The target is a DUF306 domain-containing protein from Polymorphobacter.

Target sequence: MKTVLIAGVFLLAGCTATGEAAKVAGQALGGSLEGGPWLITSVNGAAVDPSVRADITFEPGDQNTSAVYGTGGCNRFRGGWKQNGTVIDLGPLAGTRMMCEDKKMKVEGPVMSGLDAATAVVFAADGTATLTAPDGGVVSIRREKK

Starting minibinder sequence: NPSEEDIELVIRVLRKLIKRTSNEEFKKALEKVIKALEERKLGEAIKRMSEAIKYFVKNVYPSADAVSNIPFLTHLLELKEIIKELNQ

Predicted structure:
């Protein structure tokens, strides 16, 4: 029996889940990239220097106007994004190519390479997400707290 | 058009896979999937994807770091499922 789990919305302390409802609640509660900014916290296991800001925002919209944008540490970037299940693509990322101080450039290279290569997303129970590439590269992101 | 956007997604992801592998025969196998998708021959794309996955498991997976190959195989299987859903 399929029970539409509105639990992701208001479930009474214990969501009553079926397969379909659990999928919807999981995506709505912790499985959505929509919005931001997401702070980029590590690349391939190396923490991003906390004095350097790297972030990404996934703007909602229709399929032809969905935008992703942010900074890899120095330059701002923009692209399109699309997702089907765990499969994701951040279309060609475009941005400026100015030079900043060394600590920002050391962050930007790995960040931009990881975002460009990403083909999948995995969400953790704590609300963080990992963008993964086919060769095993990973970019870890966390929603910025206000 | 949702199905066109999903076909484009799969093509873009396959191109990223091609960039990240050094095995030339596997690259050629993935290029055949892309060609079938560009021609909107979804049944053929499924067949070519199955062939590419078989080649990967037999010839690429055993010779590379097994830890990094598990996510790669998972991606291939997910892409095949998307194509199958589009073909329904």

All structures and binding effects described here are computed predictions, not measurements.

## Variant 1: Swaps of equal charge

In p.Asp6Glu/p.Arg12Lys, the binder trades Asp6, which salt-bridges target Lys82 and hydrogen-bonds target Asn84, and Arg12, which salt-bridges target Asp89. Built from the starting design, this variant is predicted to be the far weaker binder.

Glu6 keeps the hydrogen bond but loses the salt bridge. Lys12 still pairs with Asp89 but sits near the positive Lys82, so poorer charge matching may be responsible.

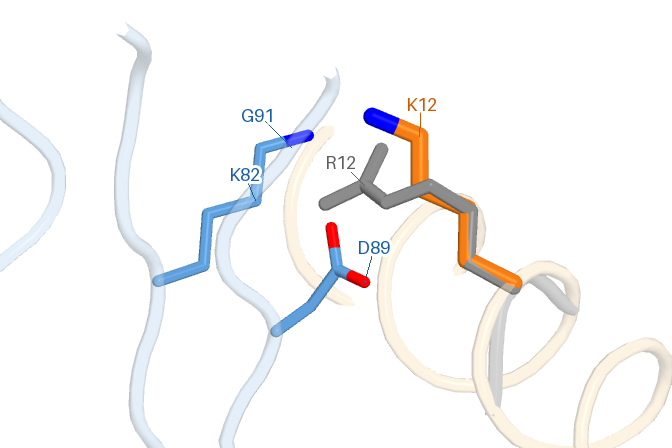
p.Arg12Lys (old side chain gray, new orange) beside target Lys82, Asp89 and Gly91 (blue), with the old binder overlaid on the new pose. Each close-up shows one of several predicted models, with close polar atoms joined by dashes; the text follows the consensus of the predictions, so the two can differ.

## Variant 2: Moving an acid

p.Asp6Ser/p.Leu79Glu replaces the same aspartate and binder Leu79, which rests against target Val87. The binder's predicted hold on the target is far weaker.

No reliable bound structure emerges. Removing a salt bridge and placing a charge beside a hydrophobic valine could both hurt.

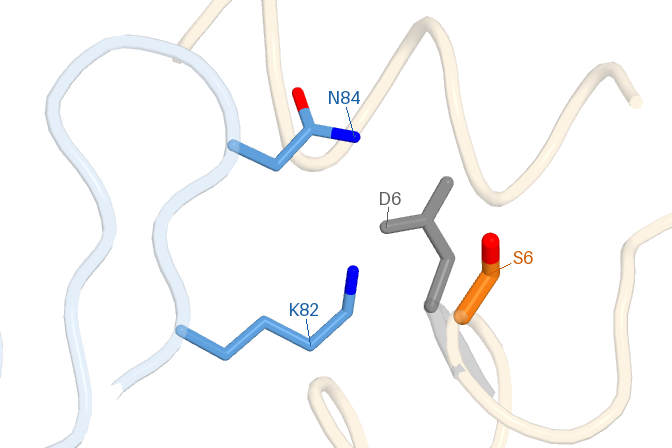
p.Asp6Ser, overlaid on the earlier pose, near target Lys82 and Asn84.

## Variant 3: Hydrophobics on helix 4

p.His75Trp/p.Glu78Leu changes binder His75 and Glu78, which hydrogen-bond target Thr119 and Thr86, respectively. The resulting interface is predicted to bind far worse.

The binder cannot be placed with confidence, perhaps because these hydrophobic replacements are poor partners for threonine hydroxyls.

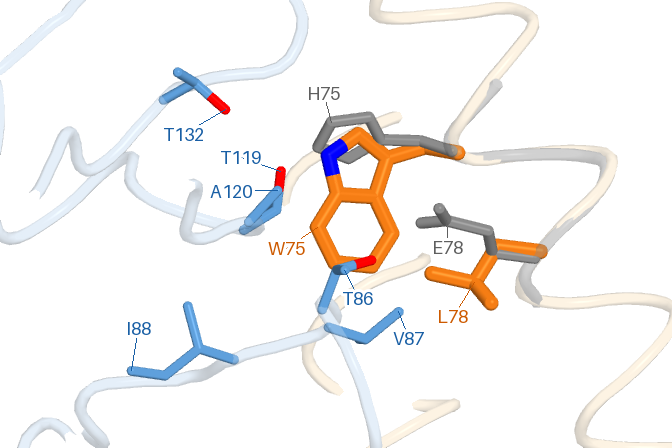
p.His75Trp/p.Glu78Leu, overlaid on the earlier pose, near target Thr86, Val87, Thr119 and Ala120.

## Variant 4: Replacing two glutamates

p.Glu5Asn/p.Glu81Gly alters binder Glu5, which salt-bridges target Lys82, and binder Glu81, which has no lasting target contact. The predicted consequence is that binding improves, making this the best design so far.

Asn5 still lies against Lys82, while binder Glu8 takes over the salt bridge and binder Arg12 reaches target Gly91. That rearrangement may explain the gain, though neither substitution is tested alone.

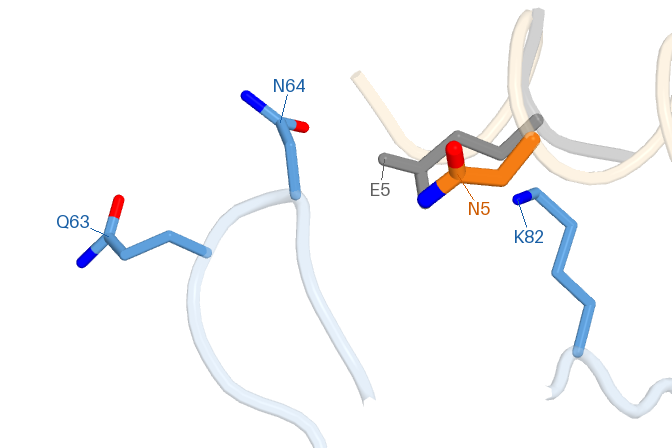
p.Glu5Asn beside target Gln63, Asn64 and Lys82.

## Variant 5: A charge reversal

p.Arg20Glu/p.Ile82Thr changes binder Arg20, which salt-bridges target Asp135, and binder Ile82, which touches target Asn84 and Val87. Put simply, the binder is expected to stick far less tightly than the best design so far.

Glu20 probably repels the nearby Asp135. Thr82 loses touch with Val87, and the bridge from binder Glu8 to target Lys82 disappears. New packing elsewhere on helix 4 apparently cannot compensate.

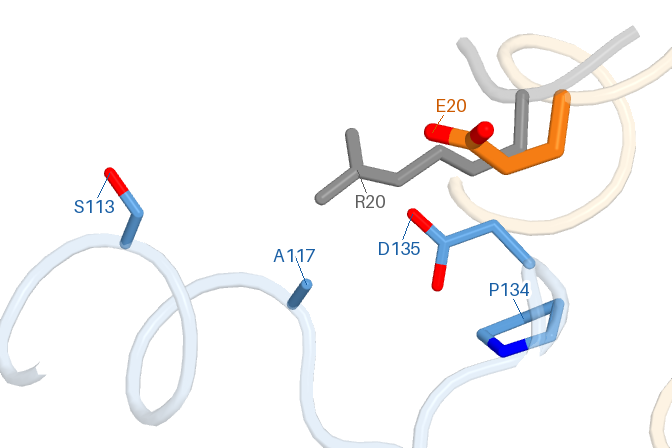
p.Arg20Glu beside target Ser113, Ala117, Pro134 and Asp135.

## Variant 6: Smaller side chains

p.Arg20Ala/p.Ile70Thr again removes the arginine paired with target Asp135, along with binder Ile70, which has no consistent target partner. Applied to the best design so far, the pair is predicted to benefit binding, and both substitutions are carried forward.

Ala20 nestles against target Pro134 and Asp135, while Thr70 gains no steady contact. A compact methyl group may suit this loop better than a long, flexible side chain, although Thr70 could contribute indirectly.

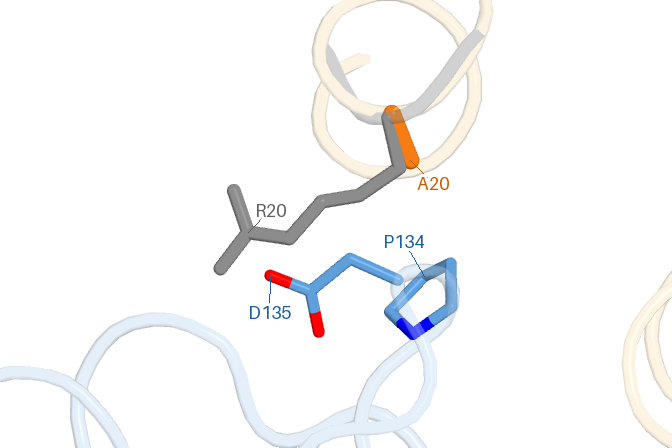
p.Arg20Ala beside target Pro134 and Asp135, with the old binder overlaid on the new pose.

## Variant 7: Neighbors on helix 1

p.Arg12His/p.Val13Leu changes binder Arg12, which salt-bridges target Asp89 and lies along target Gly91 and Pro92, and binder Val13, which touches target Thr119. Built from variant 6, this is predicted to be a much weaker binder.

Its bound position is uncertain. Histidine lacks arginine's reach and dependable charge, and leucine may crowd Thr119.

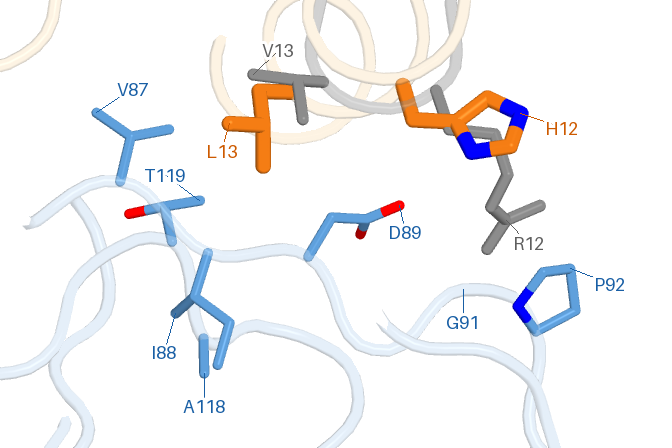
p.Arg12His/p.Val13Leu near target Asp89, Gly91, Pro92 and Thr119.

## Variant 8: Replacing two leucines

p.Leu9Lys/p.Leu73Val replaces binder Leu9, which spans the target's strand residues Lys82, Gln83, Asn84, Val87, Ile88 and Asp89, and binder Leu73, which makes no regular target contact. The modelled hold on the target is much weaker.

No dependable complex is predicted. A likely reason is the cost of partly burying a charge where leucine fitted.

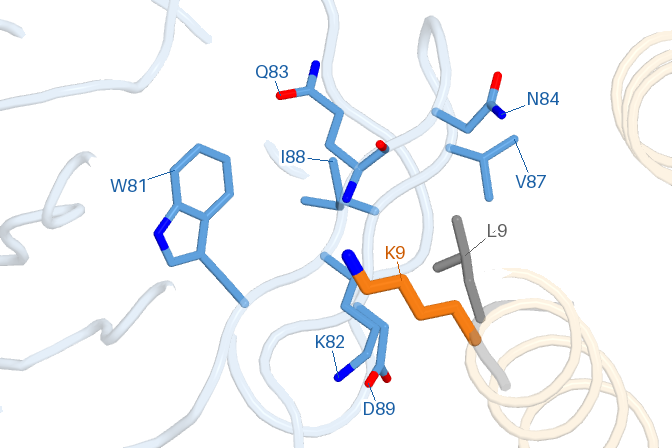
p.Leu9Lys, overlaid on the earlier pose, near target Lys82, Asn84, Val87 and Asp89.

## Variant 9: Tryptophan at position 16

p.Lys16Trp/p.Val57Gln removes binder Lys16, which salt-bridges target Asp89 and hydrogen-bonds the backbone of target Asp116 and Ala118. Binder Val57, on helix 3, has no stable target contact. This interface is computed to bind much worse.

Trp16 leans on target Asp116, Ala117, Thr119 and Pro134, while Gln57 stays uninvolved. Ring packing seems a poor trade for lysine's lost polar bonds.

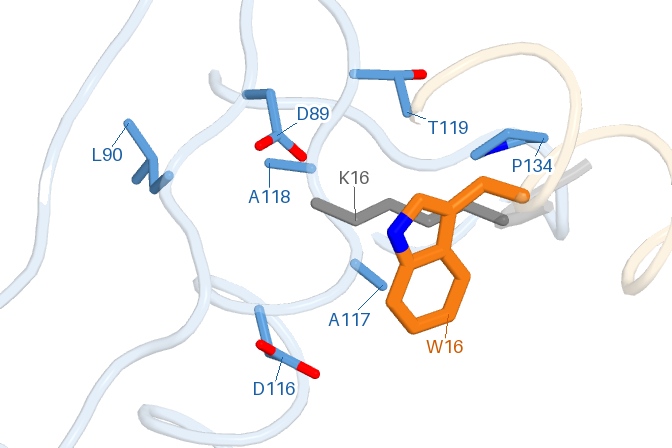
p.Lys16Trp among target Asp89, Asp116, Ala117, Thr119 and Pro134.

## Variant 10: Tyrosine and arginine

p.Asp6Tyr/p.Lys16Arg changes that same lysine and binder Asp6, which hydrogen-bonds target Asn84. Here, predicted binding worsens sharply.

Arg16 keeps the bonds to target Asp89 and Asp116 but not to target Ala118, and Tyr6 merely rests against Asn84. Either missing hydrogen bond could matter, and positive charge alone does not reproduce lysine's contacts.

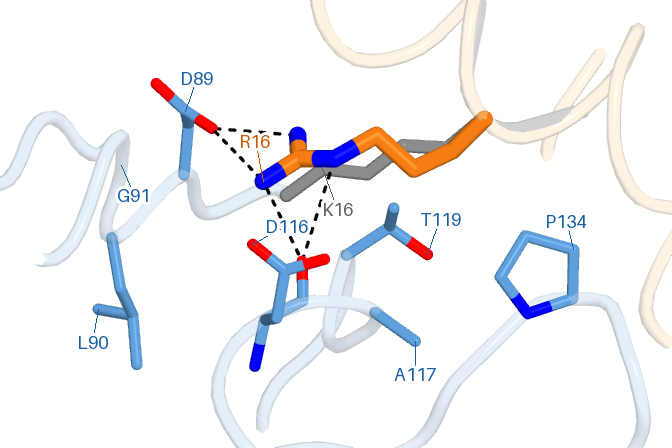
p.Lys16Arg beside target Asp89, Asp116 and Thr119.

## Variant 11: Revisiting starting residues

p.Asn5Glu/p.Ala20Arg restores two original residues. In the best design so far, binder Asn5 hydrogen-bonds target Asn64 and the backbone of target Gln63, while binder Ala20 touches target Pro134 and Asp135. In short, the binder is predicted to stick much less tightly.

Arg20 regains its salt bridge, but the binder shifts and Glu5 only grazes the target. Because Gly81 and Thr70 remain, the earlier gains probably depend on Asn5, Ala20 or both.

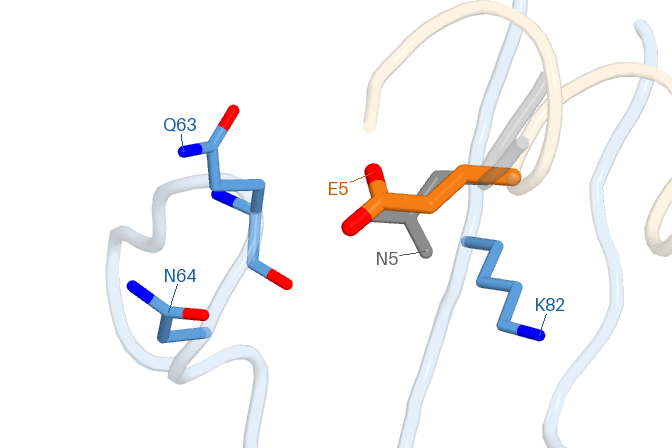
p.Asn5Glu beside target Gln63, Asn64 and Lys82.

## Variant 12: Longer side chains

p.Leu9Met/p.Ala20Gln changes the binder's leucine on the target strands and its alanine at target Pro134 and Asp135. The pair is predicted to be highly detrimental to binding.

Gln20 hydrogen-bonds the backbone of target Ala117 and Asp135, but the binder moves. Met9 misses target Gln83, Val87 and Ile88, and binder Pro2 and Asn5 let go of target Gln63. These losses seem to outweigh the new bonds.

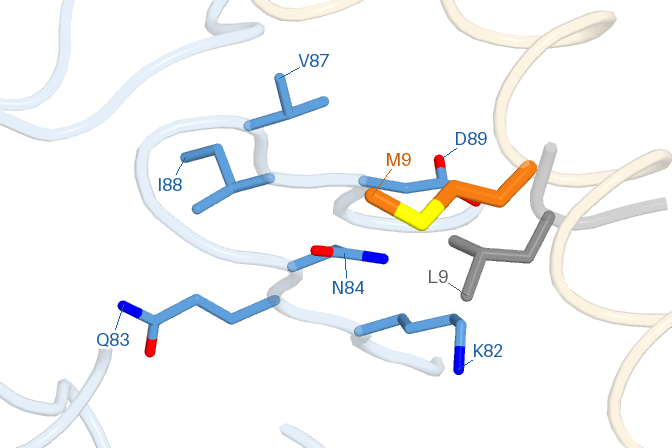
p.Leu9Met near target Lys82, Gln83, Asn84, Val87, Ile88 and Asp89.

## Variant 13: Tyrosine at position 16

p.Lys16Tyr/p.Glu85Arg replaces the lysine linking target Asp89, Asp116 and Ala118, plus binder Glu85, which lacks a steady target partner. Compared with its parent, variant 6, this is the far weaker binder in the predictions.

Tyr16 keeps the Asp116 backbone bond, and Arg85 just brushes target Asn84. As with tryptophan, losing the Asp89 salt bridge and Ala118 bond is a plausible cause.

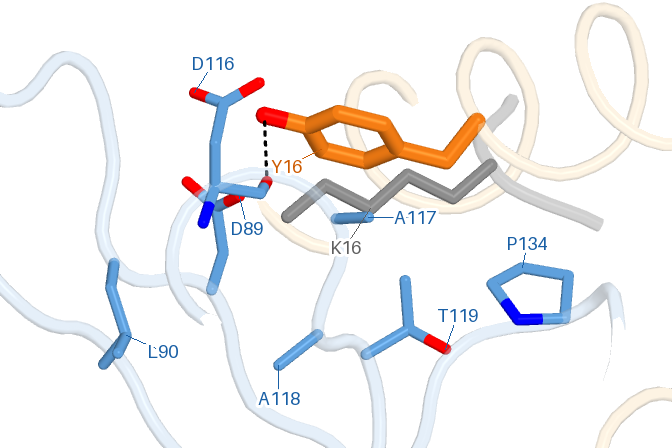
p.Lys16Tyr near target Asp89, Asp116, Ala118 and Thr119.

## Variant 14: Methionine in another pairing

p.Pro2Arg/p.Leu9Met changes binder Pro2, which touches target Gln63, and the strand-spanning binder Leu9. The predicted hold is weaker, though the drop is smaller than in variant 12.

Met9 keeps leucine's contacts except target Ile88. Arg2 finds no lasting partner, and binder Asn5 loses its bond to Gln63, so either site could be responsible.

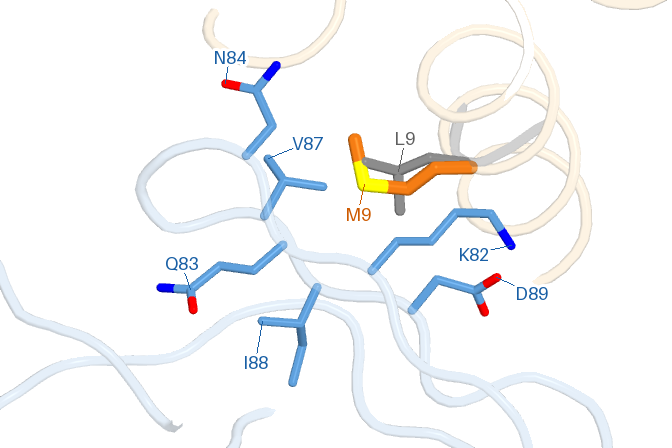
p.Leu9Met beside target Lys82, Gln83, Val87 and Ile88.

## Variant 15: Alanine and arginine

p.Leu9Ala/p.Ile82Arg replaces binder Leu9 and Ile82, which both touch target Asn84 and Val87. The interface is expected to bind far worse.

No trustworthy binding arrangement appears. Alanine probably leaves a gap, while arginine brings charge to a hydrophobic contact.

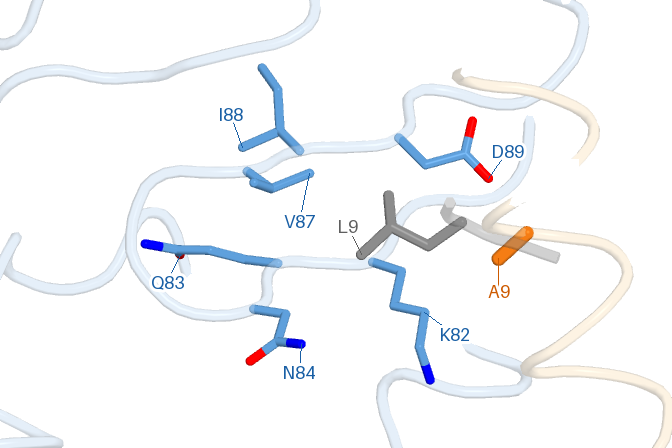
p.Leu9Ala near target Lys82, Asn84, Val87 and Ile88.

## Variant 16: Trading places

p.Leu9Val/p.Val13Leu exchanges the binder side chains facing the target strands and target Thr119. The computed result is that binding worsens greatly.

Again, the binder's placement is unresolved. Its composition is unchanged, suggesting that where the hydrophobic bulk sits matters.

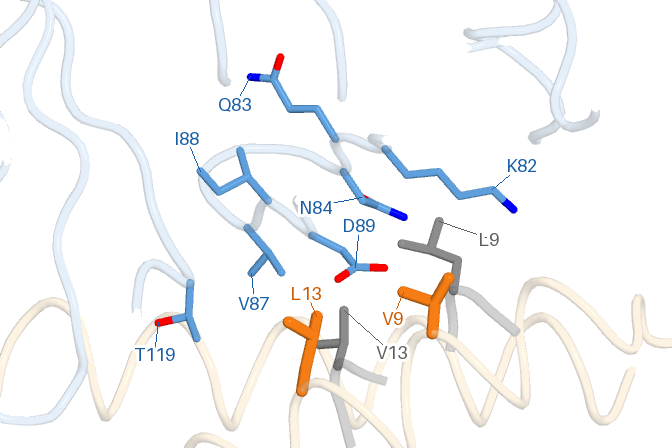
p.Leu9Val/p.Val13Leu near target Val87, Ile88, Asp89 and Thr119.

## Variant 17: Threonine at position 9

p.Leu9Thr/p.Leu73Ala changes binder Leu9, on the target strands, and binder Leu73, which has no persistent target contact. Applied together, they are predicted to be strongly detrimental to binding.

The binder shifts, Thr9 touches only target Asp89, and binder Asp6 loses its bond to target Asn84. Threonine seems too short and polar, though Ala73, still without a target partner, might also loosen the binder's fold.

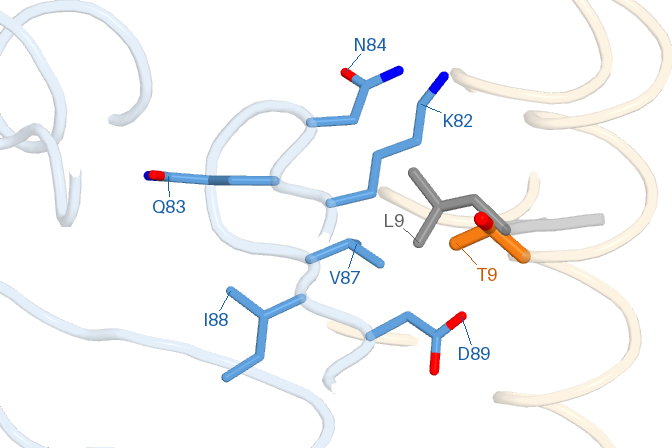
p.Leu9Thr near target Lys82, Asn84, Val87 and Asp89.

## What the predictions favor

The best design overall is variant 6, carrying p.Glu5Asn/p.Arg20Ala/p.Ile70Thr/p.Glu81Gly. Its predicted binding is far better than the starting design's, and its interface is modelled with confidence.

Final sequence: NPSENDIELVIRVLRKLIKATSNEEFKKALEKVIKALEERKLGEAIKRMSEAIKYFVKNVYPSADAVSNTPFLTHLLELKGIIKELNQ

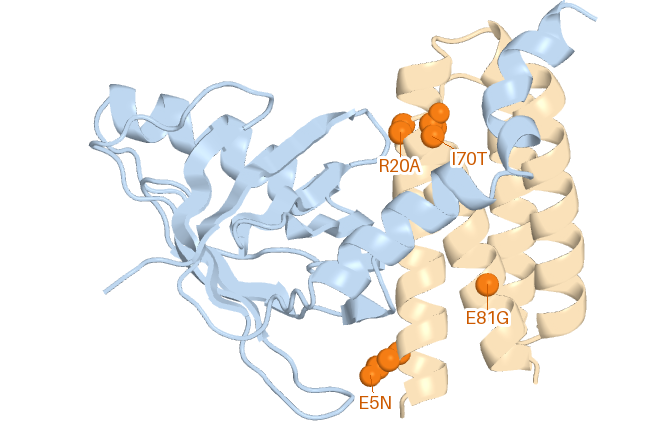
The final complex, with the target pale blue, the binder pale orange and side chains that differ from the start as orange spheres.

Binder helix 1 carries most of the interface. The predictions favor leucine at position 9 across the target strands, Arg12 and Lys16 paired with target Asp89, and a compact Val13 against target Thr119. Lys16 also bonds to the target backbone. Early in the helix, they favor a neutral Asn5 by target Gln63 and Asn64, Asp6 by target Asn84, and Glu8 by target Lys82. Farther along, Leu17 and a small Ala20 meet target Pro134. Binder helix 4 adds Phe72 on that proline, His75 bonded to target Thr119, and Glu78 and Ile82 against target Val87.

Because substitutions come in pairs, these individual preferences remain inferences. Still, the predictions argue against shrinking, lengthening or charging binder Leu9, replacing binder Lys16 with an aromatic or arginine, and placing an acid opposite target Asp135.